# Mutating an antibody against a RusA family nuclease

The target is a RusA family crossover junction endodeoxyribonuclease from Eubacteriales: MEAKFTIPGRAIPKARPRVTRAGYAYTPRTTQQFEQLVRIAYKNQCGNFEFPKGAPLLMNIEFCFEPPKSWPKQKREKAIQRKKYPTARPDLDNLWKAVADALNGIAYNDDSQIVAVTCRKVYGEKYRSNVQIATLNY

The starting binder is an antibody Fv: VH: QVQLQQSGAELARPGASVKLSCKASGYTFTLYAMSWVKQRTGQGLEWIGENYIFKGNTYHNEKFRGKATLTADKSSSTAYVQLSSLTSEDSAVYFCARGGVKGPLDYWGQGTLVTVSA VL: DVLMTQTPLSLPVSLGDQASISCRSSQSLEGDDGDTYLEWYLQKPGQSPKLLIYKVSNRASGVPDRFSGSGSGTDFTLKISRVEAEDLGVYYCFQSSLDTLTFGGGTKLEIK

Folding the sequences together gives this model.
């Protein structure tokens, strides 16, 4: 079993809940917006497909970033050709957590079913994230 | 077709509470945020807050924190705003509007008039 | 709190004229994701607002190409190349790039 979809736009890392001076925990609005985008992209491209409860899953993600617009044209072209890689924030582990958490109750019952993750950050012409989820014995 | 159908006009006394509803149809209700917007007669638009229905996280304009409580019923695809401790300043039309992906309020309800008078 | 200032407050025009409405924010609206979430809405008398422009310059579905949006940072403009009678009403800018969401005060487009 397999699901593939593309999340348009810039990937936003999973933020920790913040605490107000009054002590109340809250989730940053940007986190909610990105999770909403992930869920909509999944529904539009995969429909109502849901992996079986308890099934062990693989998750593969490619996070494509645009090179900074401030870079010279030659440097940007080299980045797109995979001759340079994104080494600044956001951190890769926070990026895949955002995608995995957003799909709880959508693509699968719980992201604890994910037993292996392969992900990478790369430069490309457009921000996007390419996601594949599969059962281990596909 | 996306439609947002709001509840009918409310007449309330100062100090009371009122709960306004917004019934959504034509899309998957839990996948989109729902915003509420206030407009007093002859005045501009004020954003009250939004509810990210799927997990139920809410965000408010600080002016309306404590005044407006945003809830939803997923099974009936209905969003709510409860206005508490009403004063004449709360007399307005209240709109619900669907939040698209990142920012735009792309579909709006017809508005609900709330009149607060002694 | 982000302050959104629209100018002019009232814009009298003749039909067929070009109209230009300014929106200025007290802070840069460039978001953490590198995009700017600045929208324009039109509210005709007795109606709900309708989305015209999102992300500064993108027309919403069904919006005529005589409407265009531009700008960056703190300064944004809505232009109408040839005003028609159906374009009359109050125009609002709106930002959702920051933790708070804010409408501008509105600009009334009306006939001279």
């Amino acid at each position: 079993m397999e699901a593939k979809f593309t999340i348009p736009g810039r990937a936003i890392p999973k933020a920790r809940p913040r605490v107000t001076r009054a002590g109340y925990a809250y989730t940053p609005r940007t986190t909610q917006q990105f999770e909403q985008l992930v869920r909509i992209a999944y529904k539009n491209q995969c429909g109502n497909f849901e992996f079986p409860k308890g099934a062990p899953l693989l998750m593969n993600i490619e996070f494509c970033f645009e090179p900074p617009k401030s870079w010279p044209k030659q440097k940007r072209e080299k980045a797109i050709q995979r001759k340079k890689y994104p080494t600044a924030r956001p951190d890769l582990d926070n990026l895949w957590k955002a995608v995995a958490d957003a799909l709880n109750g959508i693509a699968y019952n719980d992201d604890s079913q994910i037993v292996a993750v392969t992900c990478r950050k790369v430069y490309g012409e457009k921000y996007r994230s390419n996601v594949q989820i599969a059962t281990l014995n596909y | 077709q996306v439609q947002l159908q709001q509840s009918g006009a409310e007449l309330a006394r100062p100090g009371a509470s009122v709960k306004l509803s917004c019934k959504a149809s034509g899309y998957t209700f839990t996948l989109y945020a729902m915003s509420w917007v206030k407009q007093r007669t002859g005045q501009g638009l004020e954003w009250i807050g939004e509810n990210y229905i799927f997990k139920g996280n809410t965000y408010h304009n600080e002016k309306f924190r404590g005044k407006a409580t945003l809830t939803a019923d997923k099974s009936s695809s209905t969003a709510y705003v409860q206005l508490s401790s009403l004063t004449s300043e709360d007399s307005a039309v209240y709109f619900c509007a669907r939040g698209g992906v990142k920012g735009p309020l792309d579909y709006w309800g017809q508005g609900t008039l709330v009149t607060v008078s002694a | 709190d982000v302050l959104m200032t629209q100018t002019p407050l009232s814009l009298p025009v003749s039909l067929g004229d070009q109209a230009s409405i300014s929106c200025r924010s007290s802070q840069s609206l460039e978001g953490d994701d590198g995009d700017t979430y600045l929208e324009w809405y039109l509210q005709k008398p007795g109606q709900s607002p309708k989305l015209l422009i999102y992300k500064v310059s993108n027309r919403a579905s069904g919006v005529p190409d005589r409407f265009s949006g531009s700008g960056s940072g703190t300064d944004f403009t809505l232009k109408i190349s040839r005003v028609e009678a159906e374009d009359l009403g109050v125009y609002y800018c709106f930002q959702s790039s920051l933790d708070t969401l804010t409408f501008g005060g509105g600009t009334k487009l009306e006939i001279k």

H: and L: mark the antibody's heavy and light chains, each numbered sequentially, and residues without a prefix belong to the target. At the start, the heavy-chain loops lie along a helical stretch from Arg29 to Lys43, which offers charged groups, glutamines and the nonpolar Leu37 and Ile40. CDR-L3 also reaches Arg29.

All structures and outcomes here are model predictions, so experiments might tell a different story. Each mutant is made from the running best, initially the starting design.

## 1. H:F54D and L:S96Q

Would this mutant bind less well than the running best? Yes, it is predicted to bind far less well. H:Phe54 rests against Arg39 and Ile106, and L:Ser96 makes a backbone hydrogen bond with Arg29. The mutant has no reliable pose from which to read new contacts. Aspartate may be a poor substitute for a ring beside Ile106, but either mutation could be responsible.

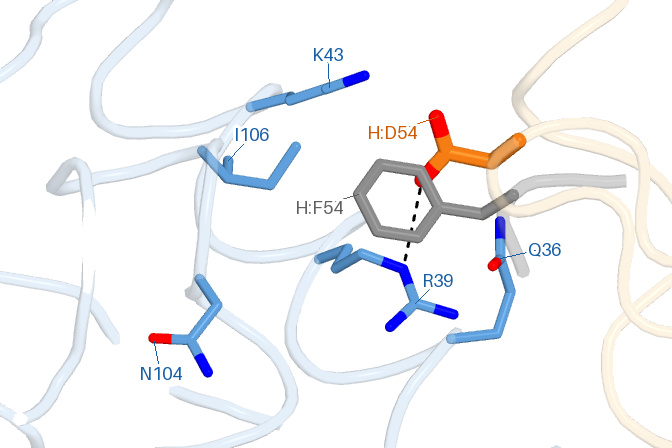
H:F54D is shown near Arg39 and Ile106, with the old side chain gray, the new one orange and target residues blue. Dashes in these pictures mark polar contacts in a single prediction; some don't hold up in repeat predictions, and the text doesn't count them.

## 2. L:D99L and L:L101I

Is this pair a gain or a loss for binding? A large loss, by prediction. L:Asp99 only grazes Arg18 and Arg29, while L:Leu101 lies against Arg29. The mutant cannot be placed with confidence. Removing an acid near arginines could matter, as could moving the side-chain branch closer to the backbone at L:101.

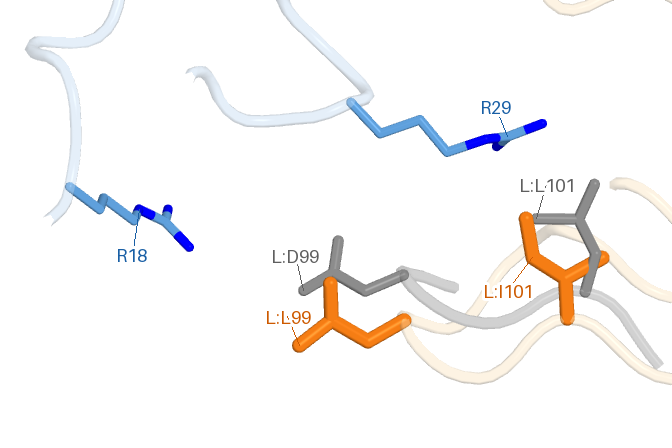
L:D99L and L:L101I are laid onto the earlier pose beside Arg18 and Arg29.

## 3. H:L31G and H:G103Y

How does this mutant fare against the running best? It fares far worse in the model. H:Leu31 leans on Arg39 and Lys43, whereas H:Gly103 has no lasting contact. The new binding position is uncertain. Glycine removes the leucine's packing surface and tyrosine may crowd CDR-H3, but the two effects cannot be separated.

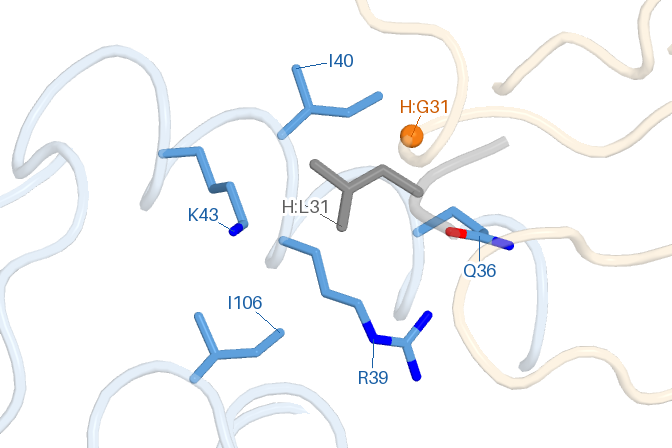
H:L31G is shown with Arg39, Ile40 and Lys43.

## 4. H:Y52H, H:K55R and L:L101E

Would swapping in this mutant improve our hit? No, a major setback is predicted. H:Tyr52 covers Gln32, Gln33 and Gln36. H:Lys55 forms salt bridges with Glu35 and Asp101, though it sits near the like-charged Lys14, and L:Leu101 touches Arg29. Keeping a ring, keeping a positive charge and offering Arg29 an acid all sound reasonable, yet together they yield no trustworthy pose.

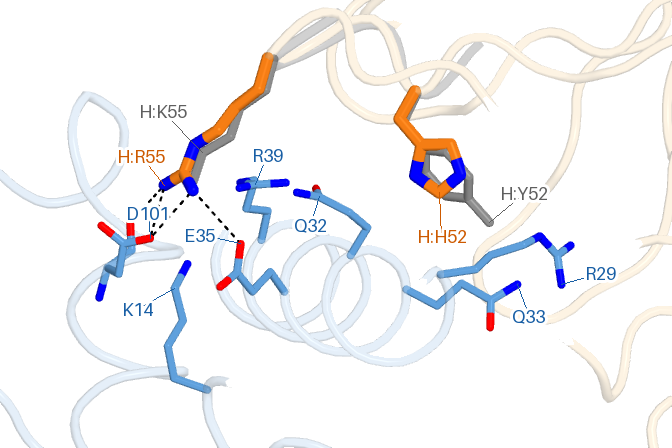
H:K55R and H:Y52H are shown with Lys14, Gln32, Gln33, Glu35 and Asp101.

## 5. H:L31E

Does this mutant hold the target more tightly? Seemingly not; its predicted grip loosens greatly, and no dependable pose emerges. Glutamate looks like a natural partner for Arg39 and Lys43, but these residues have long hydrocarbon stems as well as charged tips. H:Leu31 probably earns its place by packing on the stems, which would also fit the result with glycine.

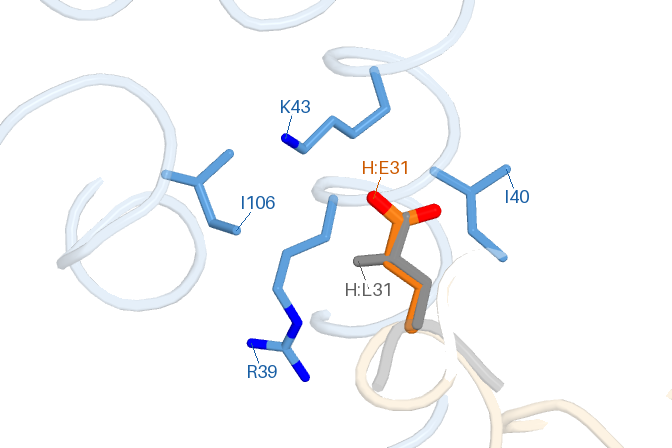
H:L31E is laid onto the earlier pose near Arg39 and Lys43.

## 6. H:Y59S, L:G34T and L:L98F

Would these mutations weaken binding? Yes, severely, according to the model. H:Tyr59 hydrogen-bonds to the Thr27 backbone and spreads over Thr27, Pro28, Arg29 and Gln32. L:Gly34 has no regular partner, and L:Leu98 just brushes Arg29. The mutant's placement is unresolved. Serine's short reach is a plausible cause, although the larger light-chain residues may contribute.

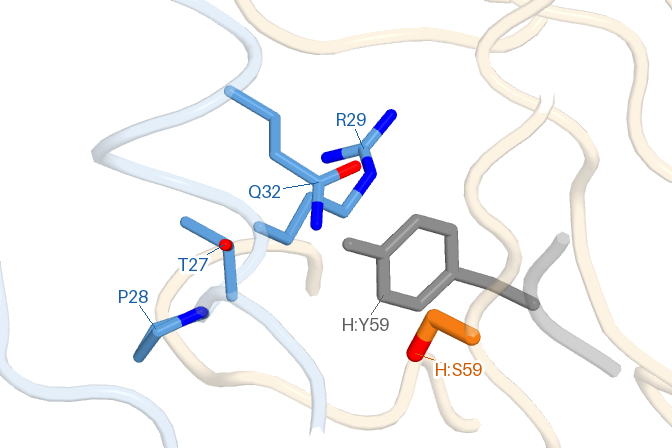
H:Y59S is shown with Thr27, Pro28, Arg29 and Gln32.

## 7. H:E50Q

Would you call this mutation a gain or a loss? It is a heavy predicted loss. H:Glu50 packs against Arg29 and forms a salt bridge with it, while the glutamine mutant finds no convincing pose. Since glutamine keeps nearly the same shape, the negative charge is very likely what matters.

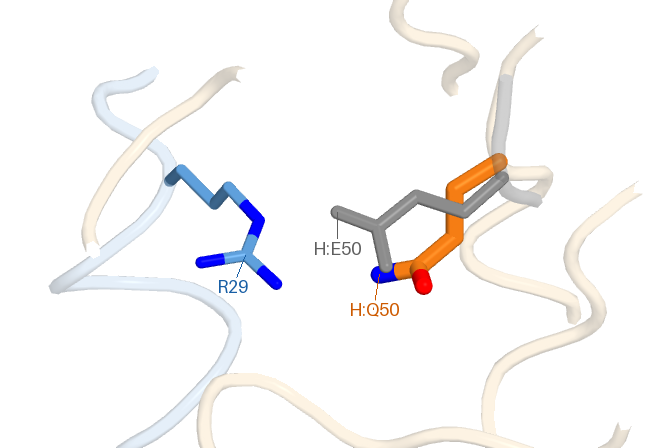
H:E50Q is laid onto the earlier pose beside Arg29.

## 8. H:Y52S, H:K55H and L:D32Q

How does this combination compare with the running best? Its computed binding is far worse, with no settled pose. Serine removes the ring that covers the helix glutamines. Histidine, shorter than lysine and mostly neutral, is unlikely to preserve the salt bridges to Glu35 and Asp101. L:Asp32 has only glancing contact with Arg10 and Thr30, though its lost charge could also count.

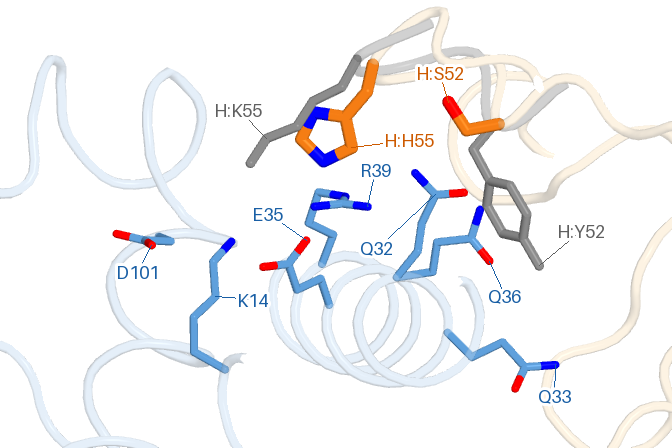
H:K55H and H:Y52S are shown with Gln32, Gln33, Glu35, Gln36 and Asp101.

## 9. H:F54G

Would this mutant improve on our hit? No, the model predicts a large setback and cannot place it reliably. Here H:Phe54 changes alone. As with aspartate, the broad nonpolar face against Arg39 and Ile106 is removed, suggesting that this packing helps anchor the antibody.

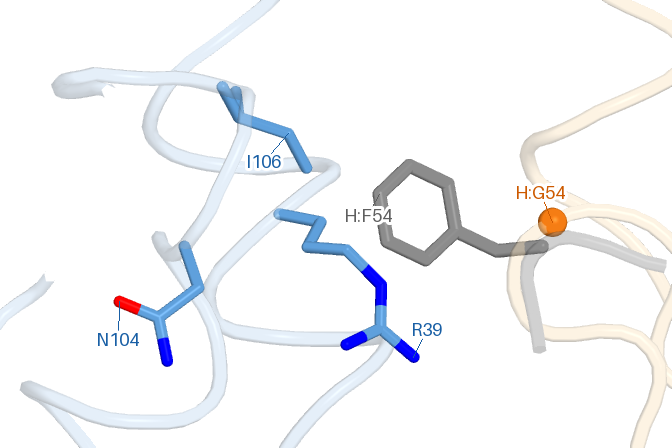
H:F54G is shown with Arg39, Asn104 and Ile106.

## 10. H:P104G

Does this mutant grip more tightly? Seemingly yes, by prediction, and it becomes the running best. Neither proline nor glycine at this CDR-H3 position touches the target consistently. Elsewhere, L:Asp33 gains packing on Ile12, while H:Tyr59 stops packing on Thr27. A freer backbone may let the loops settle differently, but the contacts do not directly explain the gain.

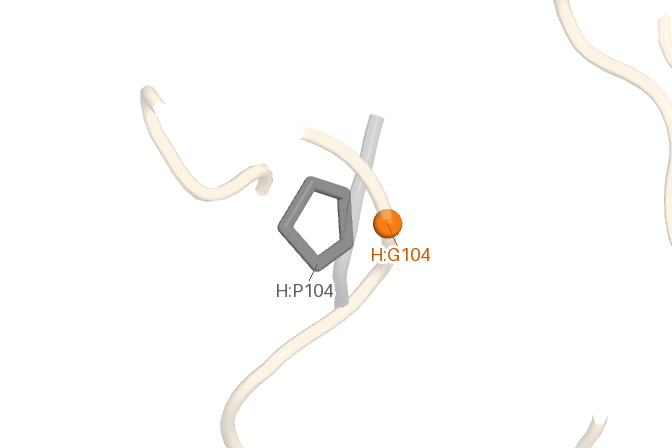
H:P104G is shown with no target residue close enough to draw.

## 11. H:Y32R

Would this mutant bind less well than the running best? No, it is expected to bind about as well, and it is not kept. In CDR-H1, H:Tyr32 packs on Ile40, whereas arginine only skims Gln36 and Ile40. Meanwhile H:Tyr52 reaches Arg29, and L:Asp99 gains a salt bridge to Arg18 and a hydrogen bond to the Arg29 backbone. These may offset the lost packing.

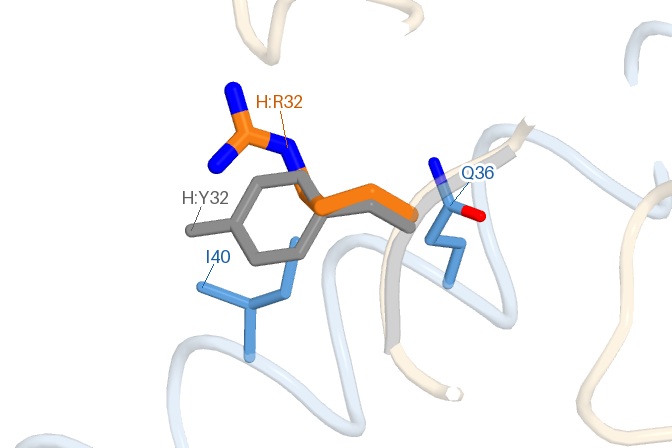
H:Y32R is shown with Gln36 and Ile40.

## 12. H:Y32D and L:G34A

Is this pair a gain or a loss? The prediction is a large loss. H:Asp32 gives up the tyrosine's packing on Ile40, and L:Ala34 grazes Arg10 just as glycine does. H:Tyr59 picks up Pro28. Arginine loses the same Ile40 packing without harm, so that alone is a poor explanation. The short acid or a constrained CDR-L1 backbone could be at fault.

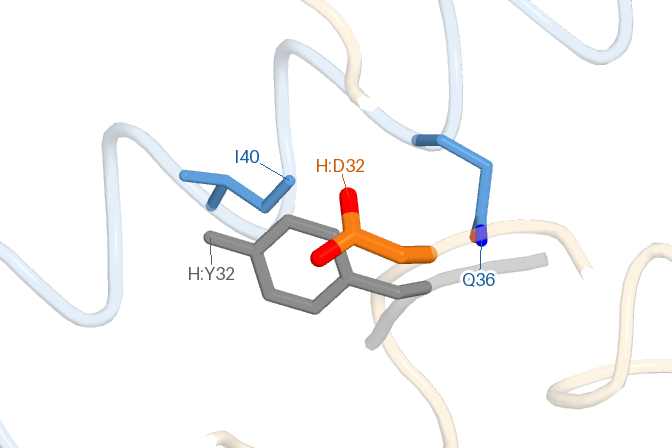
H:Y32D is shown with Gln36 and Ile40.

## 13. H:Y59T and L:S96D

How does this mutant fare? It fares worse in the prediction. Threonine loses the hydrogen bond from H:Tyr59 to the Thr27 backbone and makes no stable contact. L:Asp96 trades a backbone hydrogen bond for packing and a salt bridge with Arg29, while L:Leu98 reaches Tyr26 and L:Asp99 engages Thr27. These additions may fail to repay the lost tyrosine, or the new acid may carry its own cost.

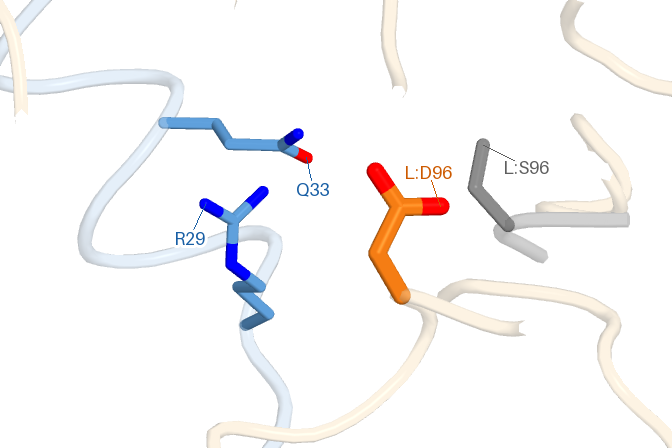
L:S96D is shown with Arg29 and Gln33.

## 14. H:K102F and L:D33Y

Would swapping in this mutant improve our hit? Yes, an improvement is predicted, and both mutations carry forward. H:Lys102 has no steady partner in the running best, but phenylalanine packs on Pro8. L:Tyr33 keeps the backbone hydrogen bond with Arg10 and the Ile12 contact, and extends to Pro13.

The backbones of H:Gly99 and H:Gly100 also gain hydrogen bonds to Gln36, and H:Tyr59 meets Pro28, although H:Leu31 slips off Ile40. Aromatic rings stack well on prolines, which may explain the gain, but neither mutation is tested alone.

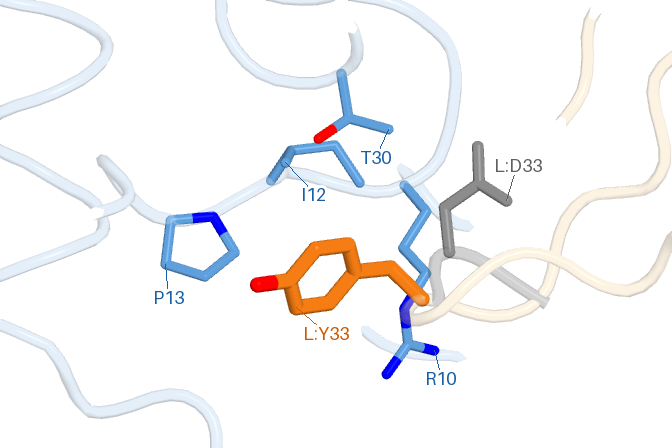
L:D33Y is shown with Arg10, Ile12 and Pro13.

## 15. H:A33S, H:Y52F and H:V101T

Does this mutant hold on more tightly? The model says yes, making it the running best. H:Ser33 preserves the backbone hydrogen bond to Gln36. H:Phe52 keeps Gln32 and Gln33 and adds Arg29, while H:Glu50 stops packing on Arg29 but retains its salt bridge. H:Thr101 touches Leu37 as well as valine's partner, Ile40. These modest changes in shape may refine the fit along the helix, and the credit belongs to the set.

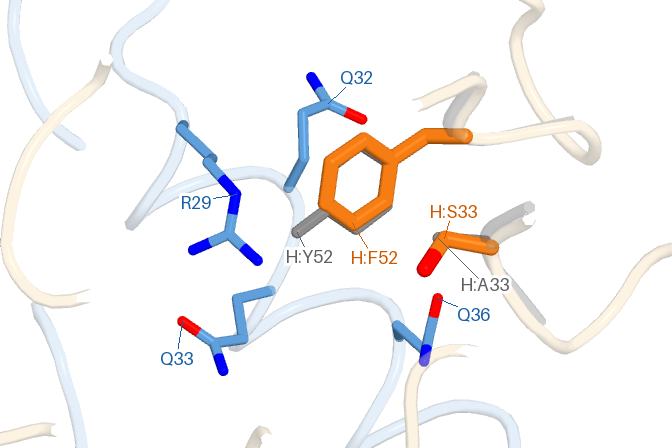
H:Y52F and H:A33S are shown with Arg29, Gln32, Gln33 and Gln36.

## 16. H:S33P, H:F52Y and L:Y33H

Would this mutant bind less well than the running best? Yes, weaker binding is predicted. H:Pro33 packs on Gln36 but loses the backbone hydrogen bond, consistent with proline's lack of an amide hydrogen. The restored H:Tyr52 loses Arg29, and H:Thr101 leaves Ile40. L:His33 keeps the tyrosine's contacts, so suspicion falls more on the heavy chain.

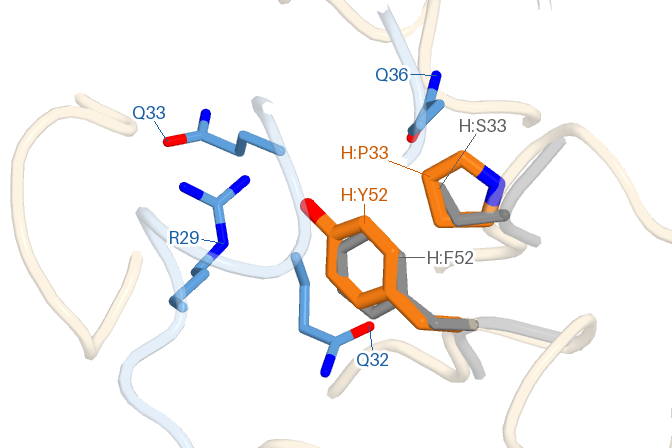
H:F52Y and H:S33P are shown with Arg29, Gln32, Gln33 and Gln36.

## 17. H:S33M, H:Y59E and L:D32P

Is this combination a gain or a loss? A loss, as modelled. H:Met33 keeps the Gln36 bond and adds packing on Gln33. However, H:Glu59 touches only Tyr26, giving up the tyrosine's hold on Thr27, Pro28, Arg29 and Gln32, and L:Pro32 loses the aspartate's salt bridge to Arg18. Contacts around Arg29 rearrange, and H:Asn57 stops packing on Gln32. The losses probably outweigh the additions.

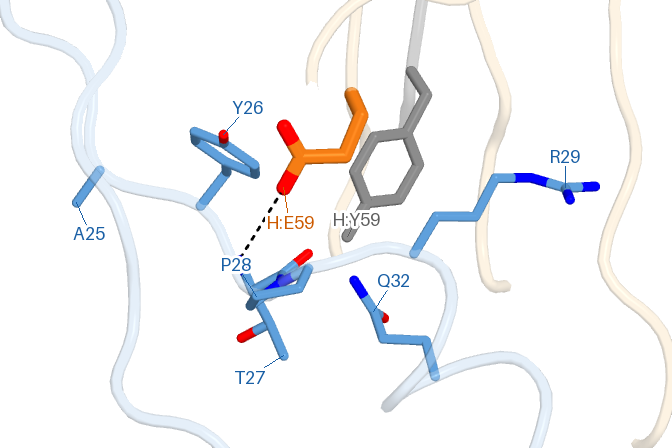
H:Y59E is shown with Tyr26, Thr27, Pro28, Arg29 and Gln32.

## What this target wants

The overall best is mutant 15, which carries H:A33S, H:Y52F, H:V101T, H:K102F, H:P104G and L:D33Y. It has a confidently modelled interface and is predicted to bind far better than the start.

Its sequence is: VH: QVQLQQSGAELARPGASVKLSCKASGYTFTLYSMSWVKQRTGQGLEWIGENFIFKGNTYHNEKFRGKATLTADKSSSTAYVQLSSLTSEDSAVYFCARGGTFGGLDYWGQGTLVTVSA VL: DVLMTQTPLSLPVSLGDQASISCRSSQSLEGDYGDTYLEWYLQKPGQSPKLLIYKVSNRASGVPDRFSGSGSGTDFTLKISRVEAEDLGVYYCFQSSLDTLTFGGGTKLEIK

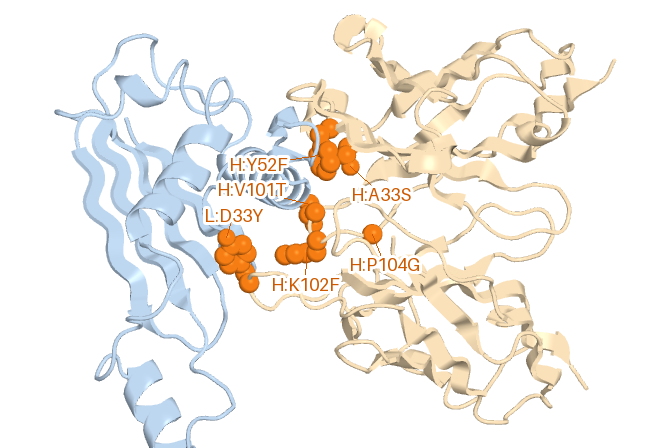
The final complex is shown with the target pale blue, the binder pale orange and side chains that differ from the start as orange spheres.

The predictions favor nonpolar packing and well-placed charges along the helix. Single mutations give the clearest evidence: keep an acid at H:50 for Arg29, leucine at H:31 against Arg39 and Lys43, and an aromatic ring at H:54 against Arg39 and Ile106. Glycine is preferred to proline at H:104, while H:32 accepts either tyrosine or arginine.

Combined mutations support tyrosine at H:59 for Thr27 through Gln32, phenylalanine at H:52, threonine at H:101 over Leu37 and Ile40, and rings at H:102 and L:33 beside Pro8 and Pro13. The best model also pairs H:Lys55 with Glu35, L:Asp35 with Arg10, and L:Asp32 and L:Asp99 with Arg18. Gln36 bonds to the backbone at H:33, H:99 and H:100.

The predictions argue against shrinking the anchoring side chains, neutralizing H:Glu50 and, more tentatively, placing proline at H:33. They also discourage adding an acid merely because an arginine or lysine is nearby, since the existing packing may be worth more than the charge.